# Side-chain replacements in a minibinder against a DUF1061 protein

A phenylalanine, set between a lysine and a glycine, stood out on the target, a DUF1061-containing protein from Pirellulaceae. Such a stretch offers a partner an aromatic ring, a positive charge and a relatively unshielded backbone in quick succession.

The target sequence, possibly a single domain of the protein, was: MNTSLDDVMAELESLGSAQTRKTYLRHGASEPVFGVKFGDLRPLQKRHRGDSVLAEALMETGNSDAMTLALLIADPQQVSSRQIDAWLKTMQYSLLVGMLADLASRSSFAAAKWKKWSKSRQERSLAAGYTLLASWMVHDAANVPQEFVDAALERIETTIHDMPNQARHAMNQALISIGISLPAYHDQAIRVAKAIGKVSVDHGETSCKTPDAAAYIERALNSAKRKRRPC

The starting minibinder, 89 residues long, was: MSEKEIDLEELDKLAEEAEKKGKSEDELLKAEEKLLKKKFPDSEVVLKRAMPFRLDLYIFPKKGGPSSRPRFIRFLSFPFGFSILSFSR

In silico complex, binder last:
């Protein structure tokens, strides 16, 4: 048992509230969960950032607040590809899936995870794969292999409306990220966004929305053209 | 742009105020977007709730503003509190 783990779990429990716990459960978190607000996680994240031993121990508890903290403190250069796959298999909570995808996008195995997850037929893995690509575009667009961008755009254009609900959302996000982050792809991304039209996603009993990709990319394209005038 | 341009405590206070007044999540989102527009006066700012507890912030430069590329900033939030930013570089 990790003594640091016990201290952190006690602190997380003390920070939890019944109201926040009920909110998390409504949005798909699983028991156990203390109900710790993200603002209250910030000091813990700062103190424990990069502690990979603690991150693994927190993840192994199965507590949704602890798992959230684990993903906030994990070092993408120290987590293993096997760990990331094992963690994804245990996650039902869409928040955790998205955070894991972002973590994986910062790792040395981002390419391998993109290939594996984007080929899956499972909604969770597809959503993780396209969220990974979107995150990768946001923080390191120049190093995303061009063939991944080309493959993603083709698959989005031809398949997005036949994909599972959360995969549709993640694909739409990736399209926006590509169109905004890569000037060479502005025109192609807007063409794909117009071709697919509005992407329908059921967000359940939440107020979440799926943005209009064409509108967002067009704004970026119009701004870029003005900044690049030859004269 | 860095997270220093976005004051997370200011956003947290706005969310706390909205909770006390019983405002809806959509009313809070609108208030947060309005606050962020003041922080980026040379840009068009759009704030969308992308997933449970995640907000996406899009920043589009305006004509005549600072020369900058479009930006996409993503951060996690509980409906009545902000915690973490993920930045485009």
């Amino acid at each position: 048992m990790n003594t640091s783990l016990d201290d952190v779990m006690a602190e997380l429990e003390s920070l939890g509230s019944a109201q926040t716990r009920k909110t998390y459960l409504r949005h798909g978190a699983s028991e156990p969960v203390f109900g710790v607000k993200f603002g209250d996680l910030r000091p813990l994240q700062k103190r424990h950032r990069g502690d990979s031993v603690l991150a693994e121990a927190l993840m192994e508890t199965g507590n949704s607040d602890a798992m959230t903290l684990a993903l906030l403190i994990a070092d993408p250069q120290q987590v293993s590809s096997r760990q990331i796959d094992a963690w994804l298999k245990t996650m039902q909570y869409s928040l955790l899936v998205g955070m894991l995808a972002d973590l994986a996008s910062r790792s040395s195995f981002a390419a391998a995870k993109w290939k594996k997850w984007s080929k899956s037929r499972q909604e969770r893995s597809l959503a993780a794969g396209y969220t990974l690509l979107a995150s990768w575009m946001v923080h390191d667009a120049a190093n995303v292999p061009q063939e991944f961008v080309d493959a993603a755009l083709e698959r989005i254009e031809t398949t997005i409306h036949d994909m599972p609900n959360q995969a549709r959302h993640a694909m739409n996000q990736a399209l926006i990220s590509i169109g905004i982050s890569l000037p060479a792809y502005h025109d192609q991304a807007i063409r794909v966004a117009k071709a697919i039209g509005k992407v329908s996603v059921d967000h359940g009993e939440t107020s979440c929305k799926t943005p209009d990709a064409a509108a967002y990319i067009e704004r970026a394209l119009n701004s870029a053209k003005r900044k690049r005038r030859p004269c | 742009m860095s997270e220093k341009e976005i004051d997370l405590e200011e956003l947290d206070k706005l969310a706390e105020e909205a909770e006390k007044k019983g405002k809806s999540e959509d009313e809070l989102l609108k208030a947060e977007e309005k606050l962020l527009k003041k922080k980026f006066p040379d840009s068009e700012v759009v704030l969308k709730r992308a997933m449970p507890f995640r907000l996406d912030l899009y920043i589009f430069p305006k004509k005549g503003g600072p020369s900058s590329r479009p930006r996409f900033i993503r951060f996690l939030s509980f409906p009545f509190g902000f915690s973490i930013l993920s930045f485009s570089r």

All structures and binding outcomes described here were computed from models, and none was measured. Each round applied one or more replacements to the best binder so far, called the incumbent, and compared the variant with it.

## Round 1: Pro52Leu, Phe53Gln and Asp56Lys

The variant carrying Pro52Leu, Phe53Gln and Asp56Lys was predicted to be a worse binder than the starting design. It removed a rigid proline and an aromatic ring from a binder loop and reversed a charge in the second strand. Neither design could be placed reliably on the target, so no contact explained the difference.

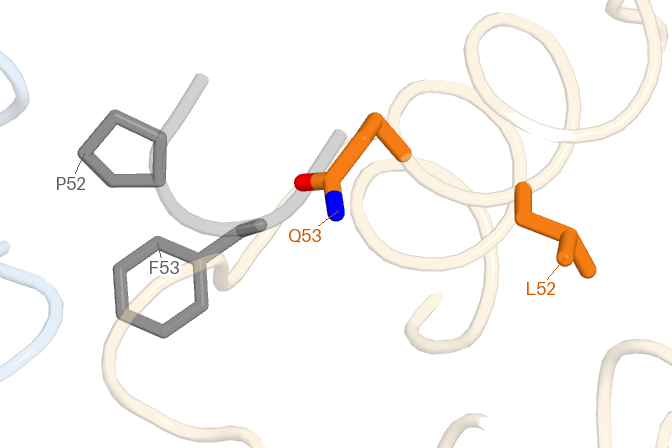
Phe53Gln and Pro52Leu are shown with the old binder laid onto the new pose, old side chains gray and new ones orange; target residues, elsewhere blue, are too distant to appear. Each close-up shows one of several predicted models, with close polar atoms joined by dashes; some don't hold up in repeat predictions, and the text doesn't count them.

## Round 2: Asp56Leu and Phe78Asp

With Asp56Leu and Phe78Asp engineered in, the binder was expected to be a looser partner. Its second strand traded a charge for a hydrophobic group, while a loop made the opposite trade. The binding geometry remained uncertain, and both replacements were dropped.

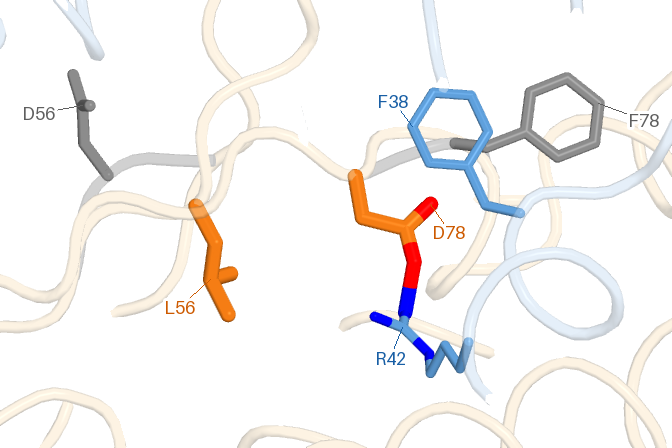
Phe78Asp and Asp56Leu appear with target Phe38 and Arg42, the old binder laid onto the new pose.

## Round 3: Lys63Arg

According to the prediction, Lys63Arg made the binder worse at holding the target. This loop replacement kept the positive charge but spread it over a broader group. Without a dependable model of the complex, the cause could not be traced.

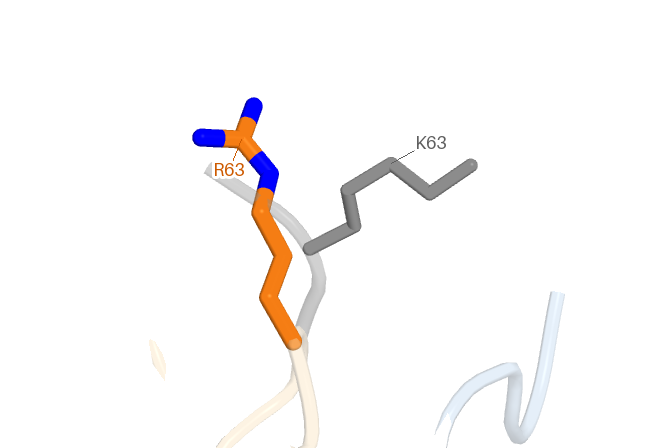
Lys63Arg is shown with the old binder laid onto the new pose and no target residue near enough to draw.

## Round 4: Leu8Phe and Arg49Asp

Under Leu8Phe and Arg49Asp, predicted affinity went down. The binder's first helix gained a larger hydrophobic side chain, and a charge in its first strand was reversed. The placement was again unreliable, and neither replacement could be blamed individually.

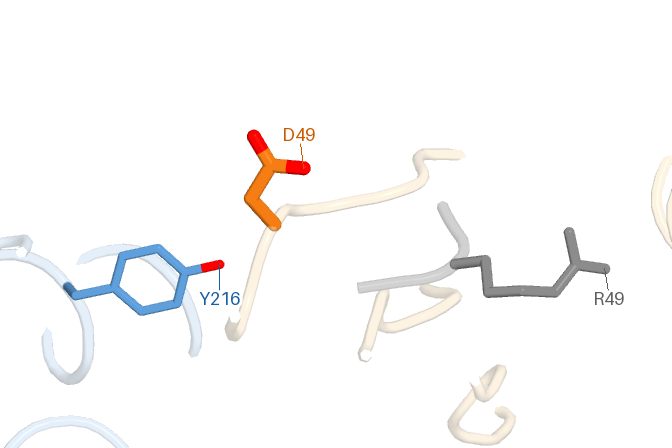
Arg49Asp appears with target Tyr216, the old binder laid onto the new pose.

## Round 5: Asp56Thr, Phe60Asp and Ser83Phe

Together, Asp56Thr, Phe60Asp and Ser83Phe were predicted to disfavor complex formation. Threonine and phenylalanine generally suit strands better than aspartate does, so these changes in the binder's second and fourth strands may have had opposing effects on its sheet. No trustworthy interface emerged, and the start remained the incumbent.

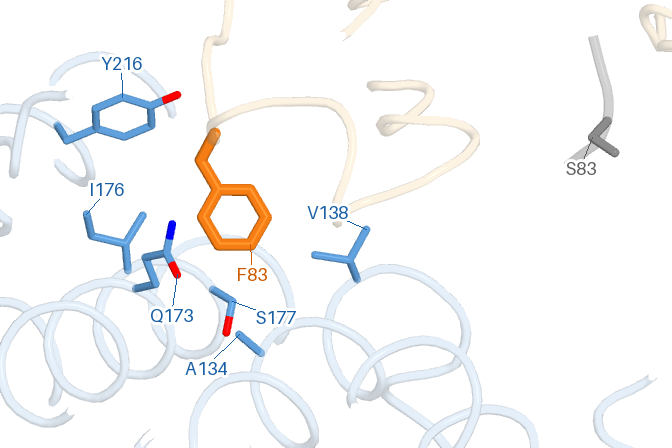
Ser83Phe appears with target residues including Val138, Gln173, Ile176 and Tyr216, the old binder laid onto the new pose.

## Round 6: Arg49Asn

The Arg49Asn variant was modelled as a worse binder than the incumbent. Its contacts were uncertain, but as a lone replacement it showed that simply removing the positive charge from this first-strand position was not enough to help.

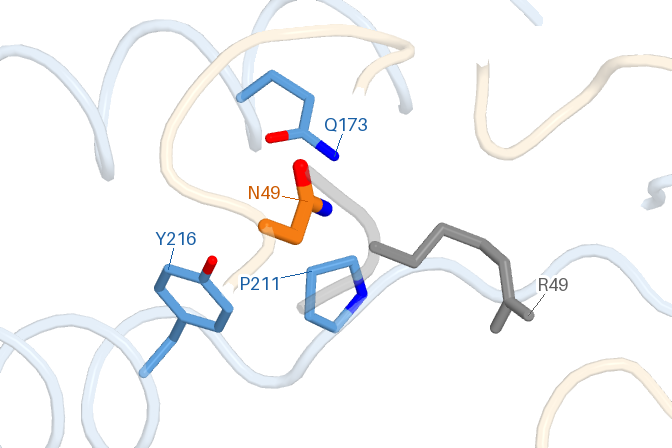
Arg49Asn appears with target Gln173, Pro211 and Tyr216, the old binder laid onto the new pose.

## Round 7: Glu44Asp, Arg49Ala and Ala50Leu

Introducing Glu44Asp, Arg49Ala and Ala50Leu was expected to give the target a looser partner. All lay in the binder's first strand, where they shortened an acid, removed a positive charge and added hydrophobic bulk. There was still no settled binding mode to interpret, and none was kept.

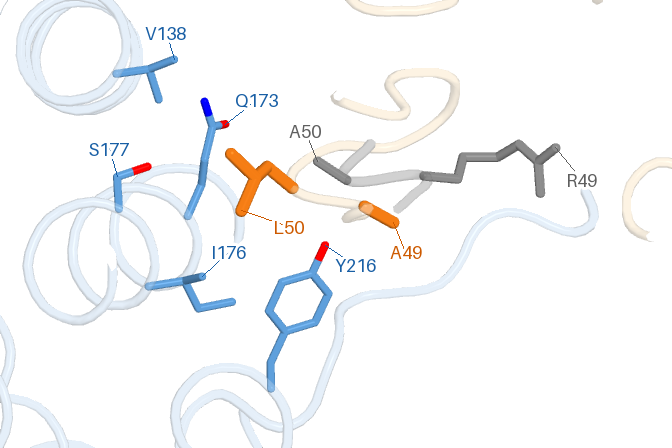
Ala50Leu and Arg49Ala appear with target residues including Gln173, Ile176 and Tyr216, the old binder laid onto the new pose.

## Round 8: Arg49Pro and Phe78Trp

According to the prediction, Arg49Pro with Phe78Trp made the binder far better at holding the target. For the first time the complex had a well-defined geometry. The backbone of binder Pro49 formed a hydrogen bond with target Gln173, while the binder's loop residue Trp78 only grazed target Thr23 and Phe38.

Proline restricts backbone rotation and may have held the first strand in a shape suited to that bond, which aspartate, asparagine and alanine would not have enforced. Its effect was not separated from that of the tryptophan, however. Both were carried forward in the new incumbent.

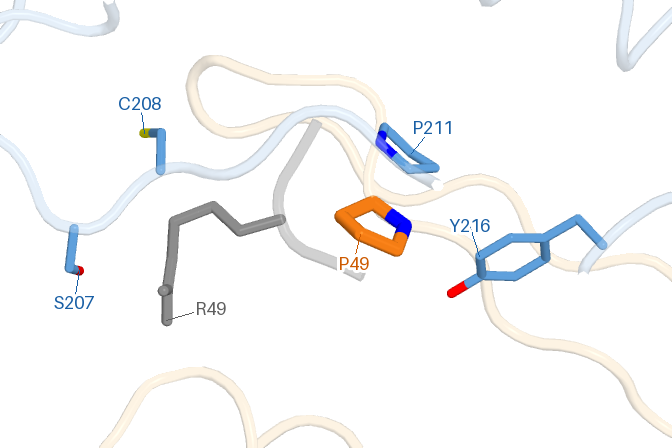
Arg49Pro appears with target Ser207, Cys208, Pro211 and Tyr216.

## Round 9: Phe72Ala

Under Phe72Ala, computed affinity went up. This third-strand position rested against target Val138 with either side chain. Elsewhere, binder Arg69 gained contact with target Ala142, and binder Arg74 with target Val138. Removing the ring may have let these neighbors settle closer in this particular design. The variant became the incumbent.

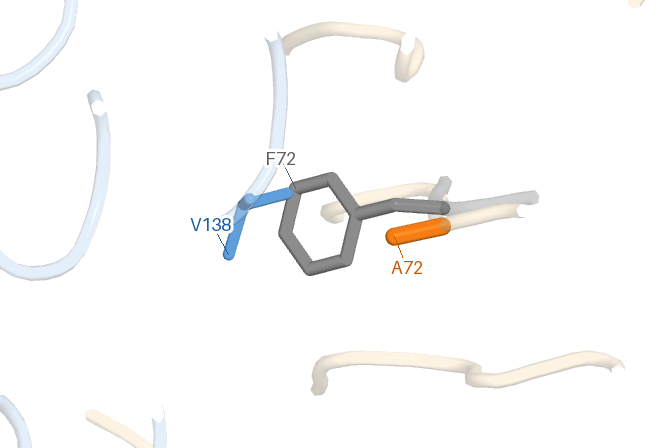
Phe72Ala appears with target Val138.

## Round 10: Leu8Pro and Lys63Leu

Leu8Pro with Lys63Leu was predicted to disfavor complex formation strongly. Binder Leu8 had lain against target Arg42, and binder Lys63 had only brushed target Lys227; the variant could no longer be placed reliably at all. Proline lacks the amide hydrogen used in helical hydrogen bonding, so disturbance of the first helix was a plausible cause, though not an isolated one. The incumbent stood.

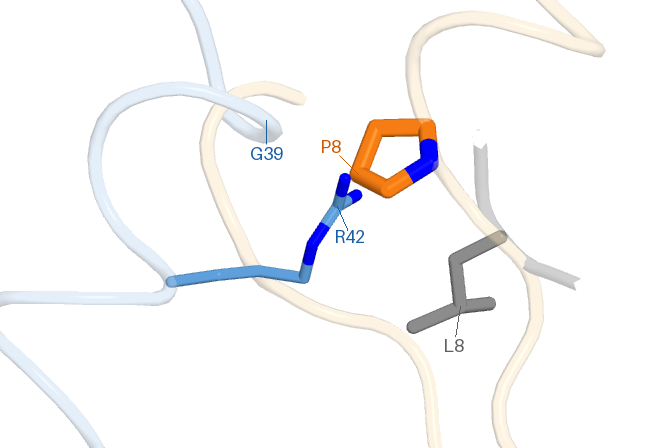
Leu8Pro appears with target Gly39 and Arg42, the variant laid onto the earlier design's pose.

## Round 11: Glu44Lys and Phe60Gly

The variant with Glu44Lys and Phe60Gly was predicted to be a far worse binder than the incumbent. Binder Glu44 had touched target Ser223, and binder Phe60 had covered target Ala220, but the variant had no dependable binding mode. A lysine could have been repelled by the target's basic C-terminal region, while glycine removed a packing surface and may have loosened the second strand. Both were discarded.

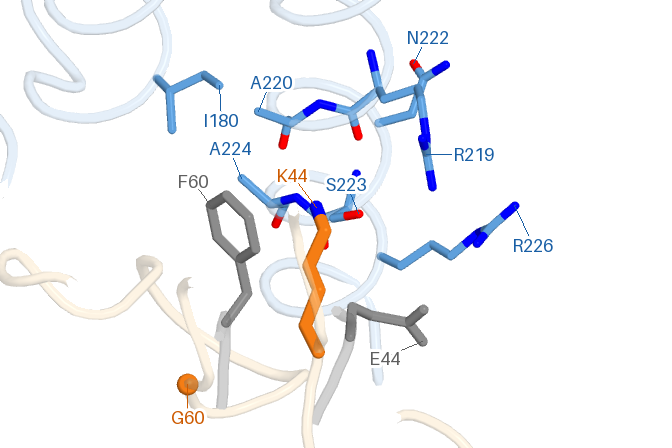
Glu44Lys and Phe60Gly appear with target residues including Arg219, Ala220, Ser223 and Arg226, the variant laid onto the earlier design's pose.

## Round 12: Leu76Ile and Ser77Ile

With Leu76Ile and Ser77Ile built in, the binder was expected to be a looser partner. Leu76, in its third strand, had reached target Phe38, Leu72 and Met99. Isoleucine, which branches closer to the backbone, missed target Leu72, and loop position 77 lost its faint contact with target Phe38.

Nearby, binder Pro79 replaced binder Phe80 against target Thr23 and Tyr24, and Phe80 lost its backbone hydrogen bond to target Phe38. The adjacent branched residues may have distorted the loop, and they were not retained.

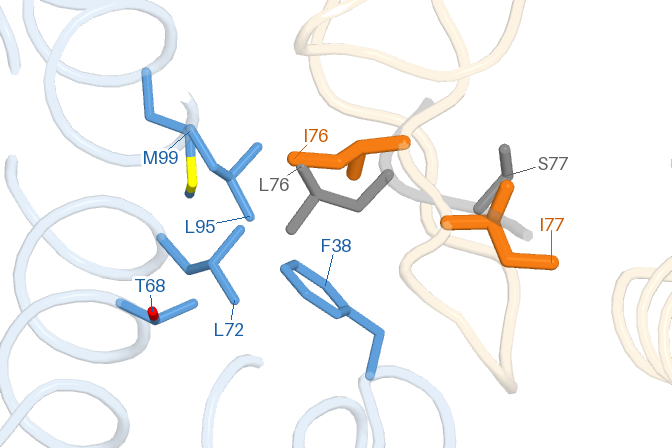
Leu76Ile and Ser77Ile appear with target Phe38, Thr68, Leu72, Leu95 and Met99.

## Round 13: Arg54Met and Phe87Lys

By the prediction, Arg54Met and Phe87Lys made the binder better at holding the target. In the second strand, Arg54 had merely skimmed target Leu95, Gly98, Met99 and Thr131, whereas methionine nestled against Gly98 and Met99. A flexible, uncharged chain plausibly suited this largely nonpolar patch. Position 87, in the fourth strand, stayed at the fringe of target His139. The contacts pointed toward the methionine, but the gain belonged to the pair, and both entered the incumbent.

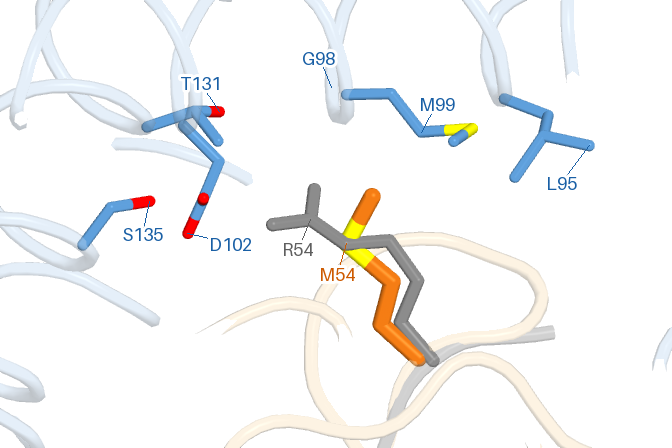
Arg54Met appears with target residues including Leu95, Gly98, Met99 and Thr131.

## Round 14: Leu29Phe, Leu76Pro and Phe80Met

Under Leu29Phe, Leu76Pro and Phe80Met, predicted affinity held roughly steady. Position 29, in the binder's second helix, remained in marginal contact with target Tyr216. Binder Pro76 kept only target Phe38 among the leucine's partners. Binder Met80 made no lasting contact, giving up the phenylalanine's packing around target Thr23, Tyr24 and Phe38 and its backbone bonds to target Phe38 and Gly39.

The binder also shifted, losing hydrogen bonds to target His169 and Gln173. Its Met51 moved onto target Gly98 and Met99, and its Pro52 onto target Leu95, which may have offset the losses. The incumbent was retained.

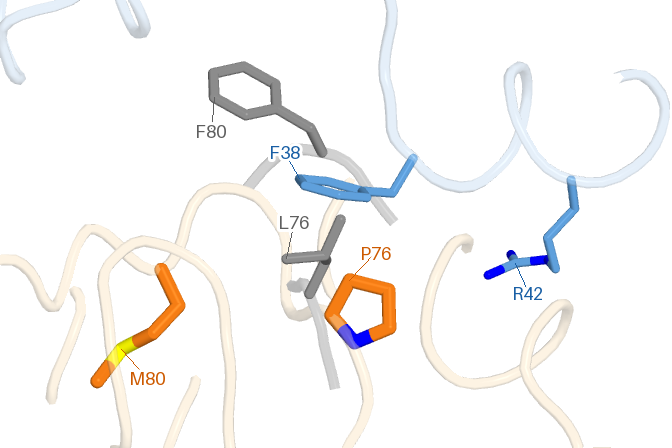
Phe80Met and Leu76Pro appear with target Phe38 and Arg42, the old binder laid onto the new pose.

## Round 15: Ala72Phe and Lys87Glu

Ala72Phe with Lys87Glu was predicted to favor complex formation. The restored ring lay against target His139 as well as Val138, while binder Glu87, like the lysine, scarcely reached His139. Binder Val46 gained contact with target Arg219, and binder Met51 moved from target His169 to Ser94 and Gly98. Binder Arg69 left target Ala142 and Pro183.

Removing this same ring had helped in round 9. Its value may therefore have depended on the surrounding sequence, or the charge reversal at position 87 may have supplied the gain. Both replacements were carried forward.

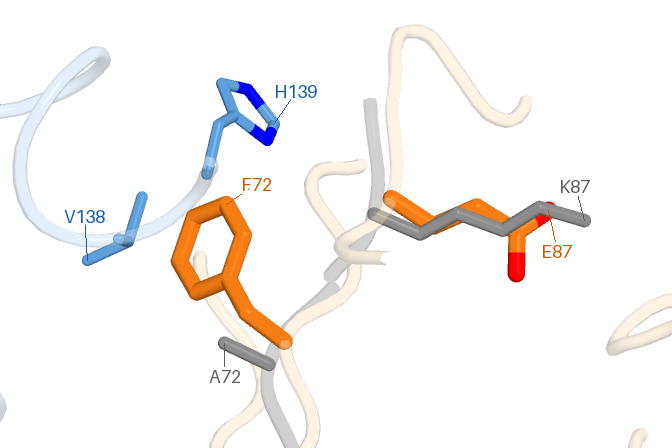
Ala72Phe and Lys87Glu appear with target Val138 and His139.

## Round 16: Glu25Leu, Phe53Asp and Ser88Arg

The variant with Glu25Leu, Phe53Asp and Ser88Arg was modelled as a better binder than the incumbent. In the second helix, Leu25 settled against target Cys208 and Lys209, where glutamate had only brushed Ser207 and Cys208. The binder's loop residue Phe53 had lain among target Tyr24, His27, Phe38 and Leu95; aspartate instead formed hydrogen bonds with target His27 and Tyr93, both able to donate to a carboxylate. In the fourth strand, Arg88 bonded to the backbone of target Val138 and leaned on target His139, which the short serine had hardly reached.

Binder Met51 and Pro52 also gained packing, while binder Phe80 and Ser83 lost some contacts around target Phe38. All three replacements were kept, with their separate contributions unresolved.

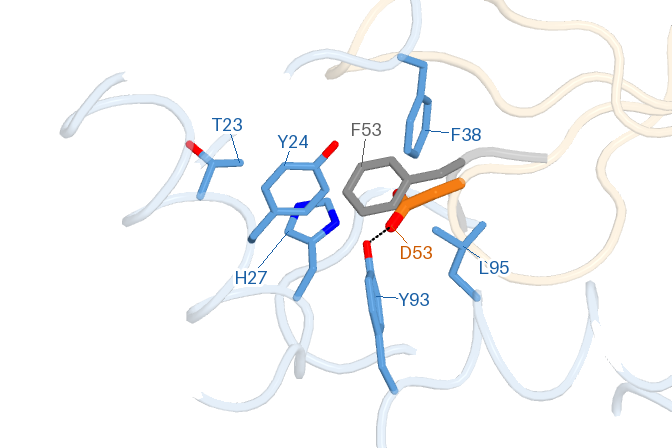
Phe53Asp appears with target residues including Tyr24, His27, Phe38 and Tyr93.

## The design with Glu25Leu, Arg49Pro, Phe53Asp, Arg54Met, Phe78Trp, Phe87Glu and Ser88Arg

The last incumbent was the best design overall, with a confidently modelled interface and far better predicted binding than the start.

Its sequence was: MSEKEIDLEELDKLAEEAEKKGKSLDELLKAEEKLLKKKFPDSEVVLKPAMPDMLDLYIFPKKGGPSSRPRFIRFLSWPFGFSILSERR

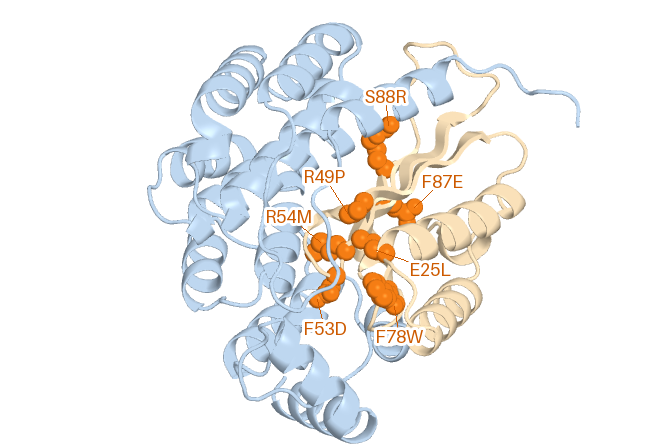
The whole final complex is shown with the target pale blue, the binder pale orange and side chains that differ from the start as orange spheres.

The predictions favored nonpolar side chains around target Phe38 and the nearby helical surface of Leu72, Leu95, Gly98 and Met99. Binder Met54, Leu76, Phe80 and Leu85 supplied them, although a shifted binder fared about as well without Leu76 and Phe80. The backbone of binder Leu47, Pro49 and Ala50 provided hydrogen bonds to target Tyr216, Gln173 and His169, and proline was the only replacement at position 49 found in an improved variant.

Around these contacts, the favored design matched the target's polar groups. Binder Asp53 met target His27 and Tyr93, binder Arg74 paired with target Asp102, and the long Arg88 reached the target backbone. Acids at binder positions 3, 12, 16, 26, 33 and 44 formed salt bridges with target lysines and arginines, though most of these positions were never varied. Binder position 72 showed no fixed size preference.

On the evidence of paired replacements, the predictions argued against proline at binder position 8, lysine at 44 combined with glycine at 60, and adjacent isoleucines at 76 and 77. They favored a binder that kept its helices and strands intact, covered the target's nonpolar patches and faced its basic residues with acids.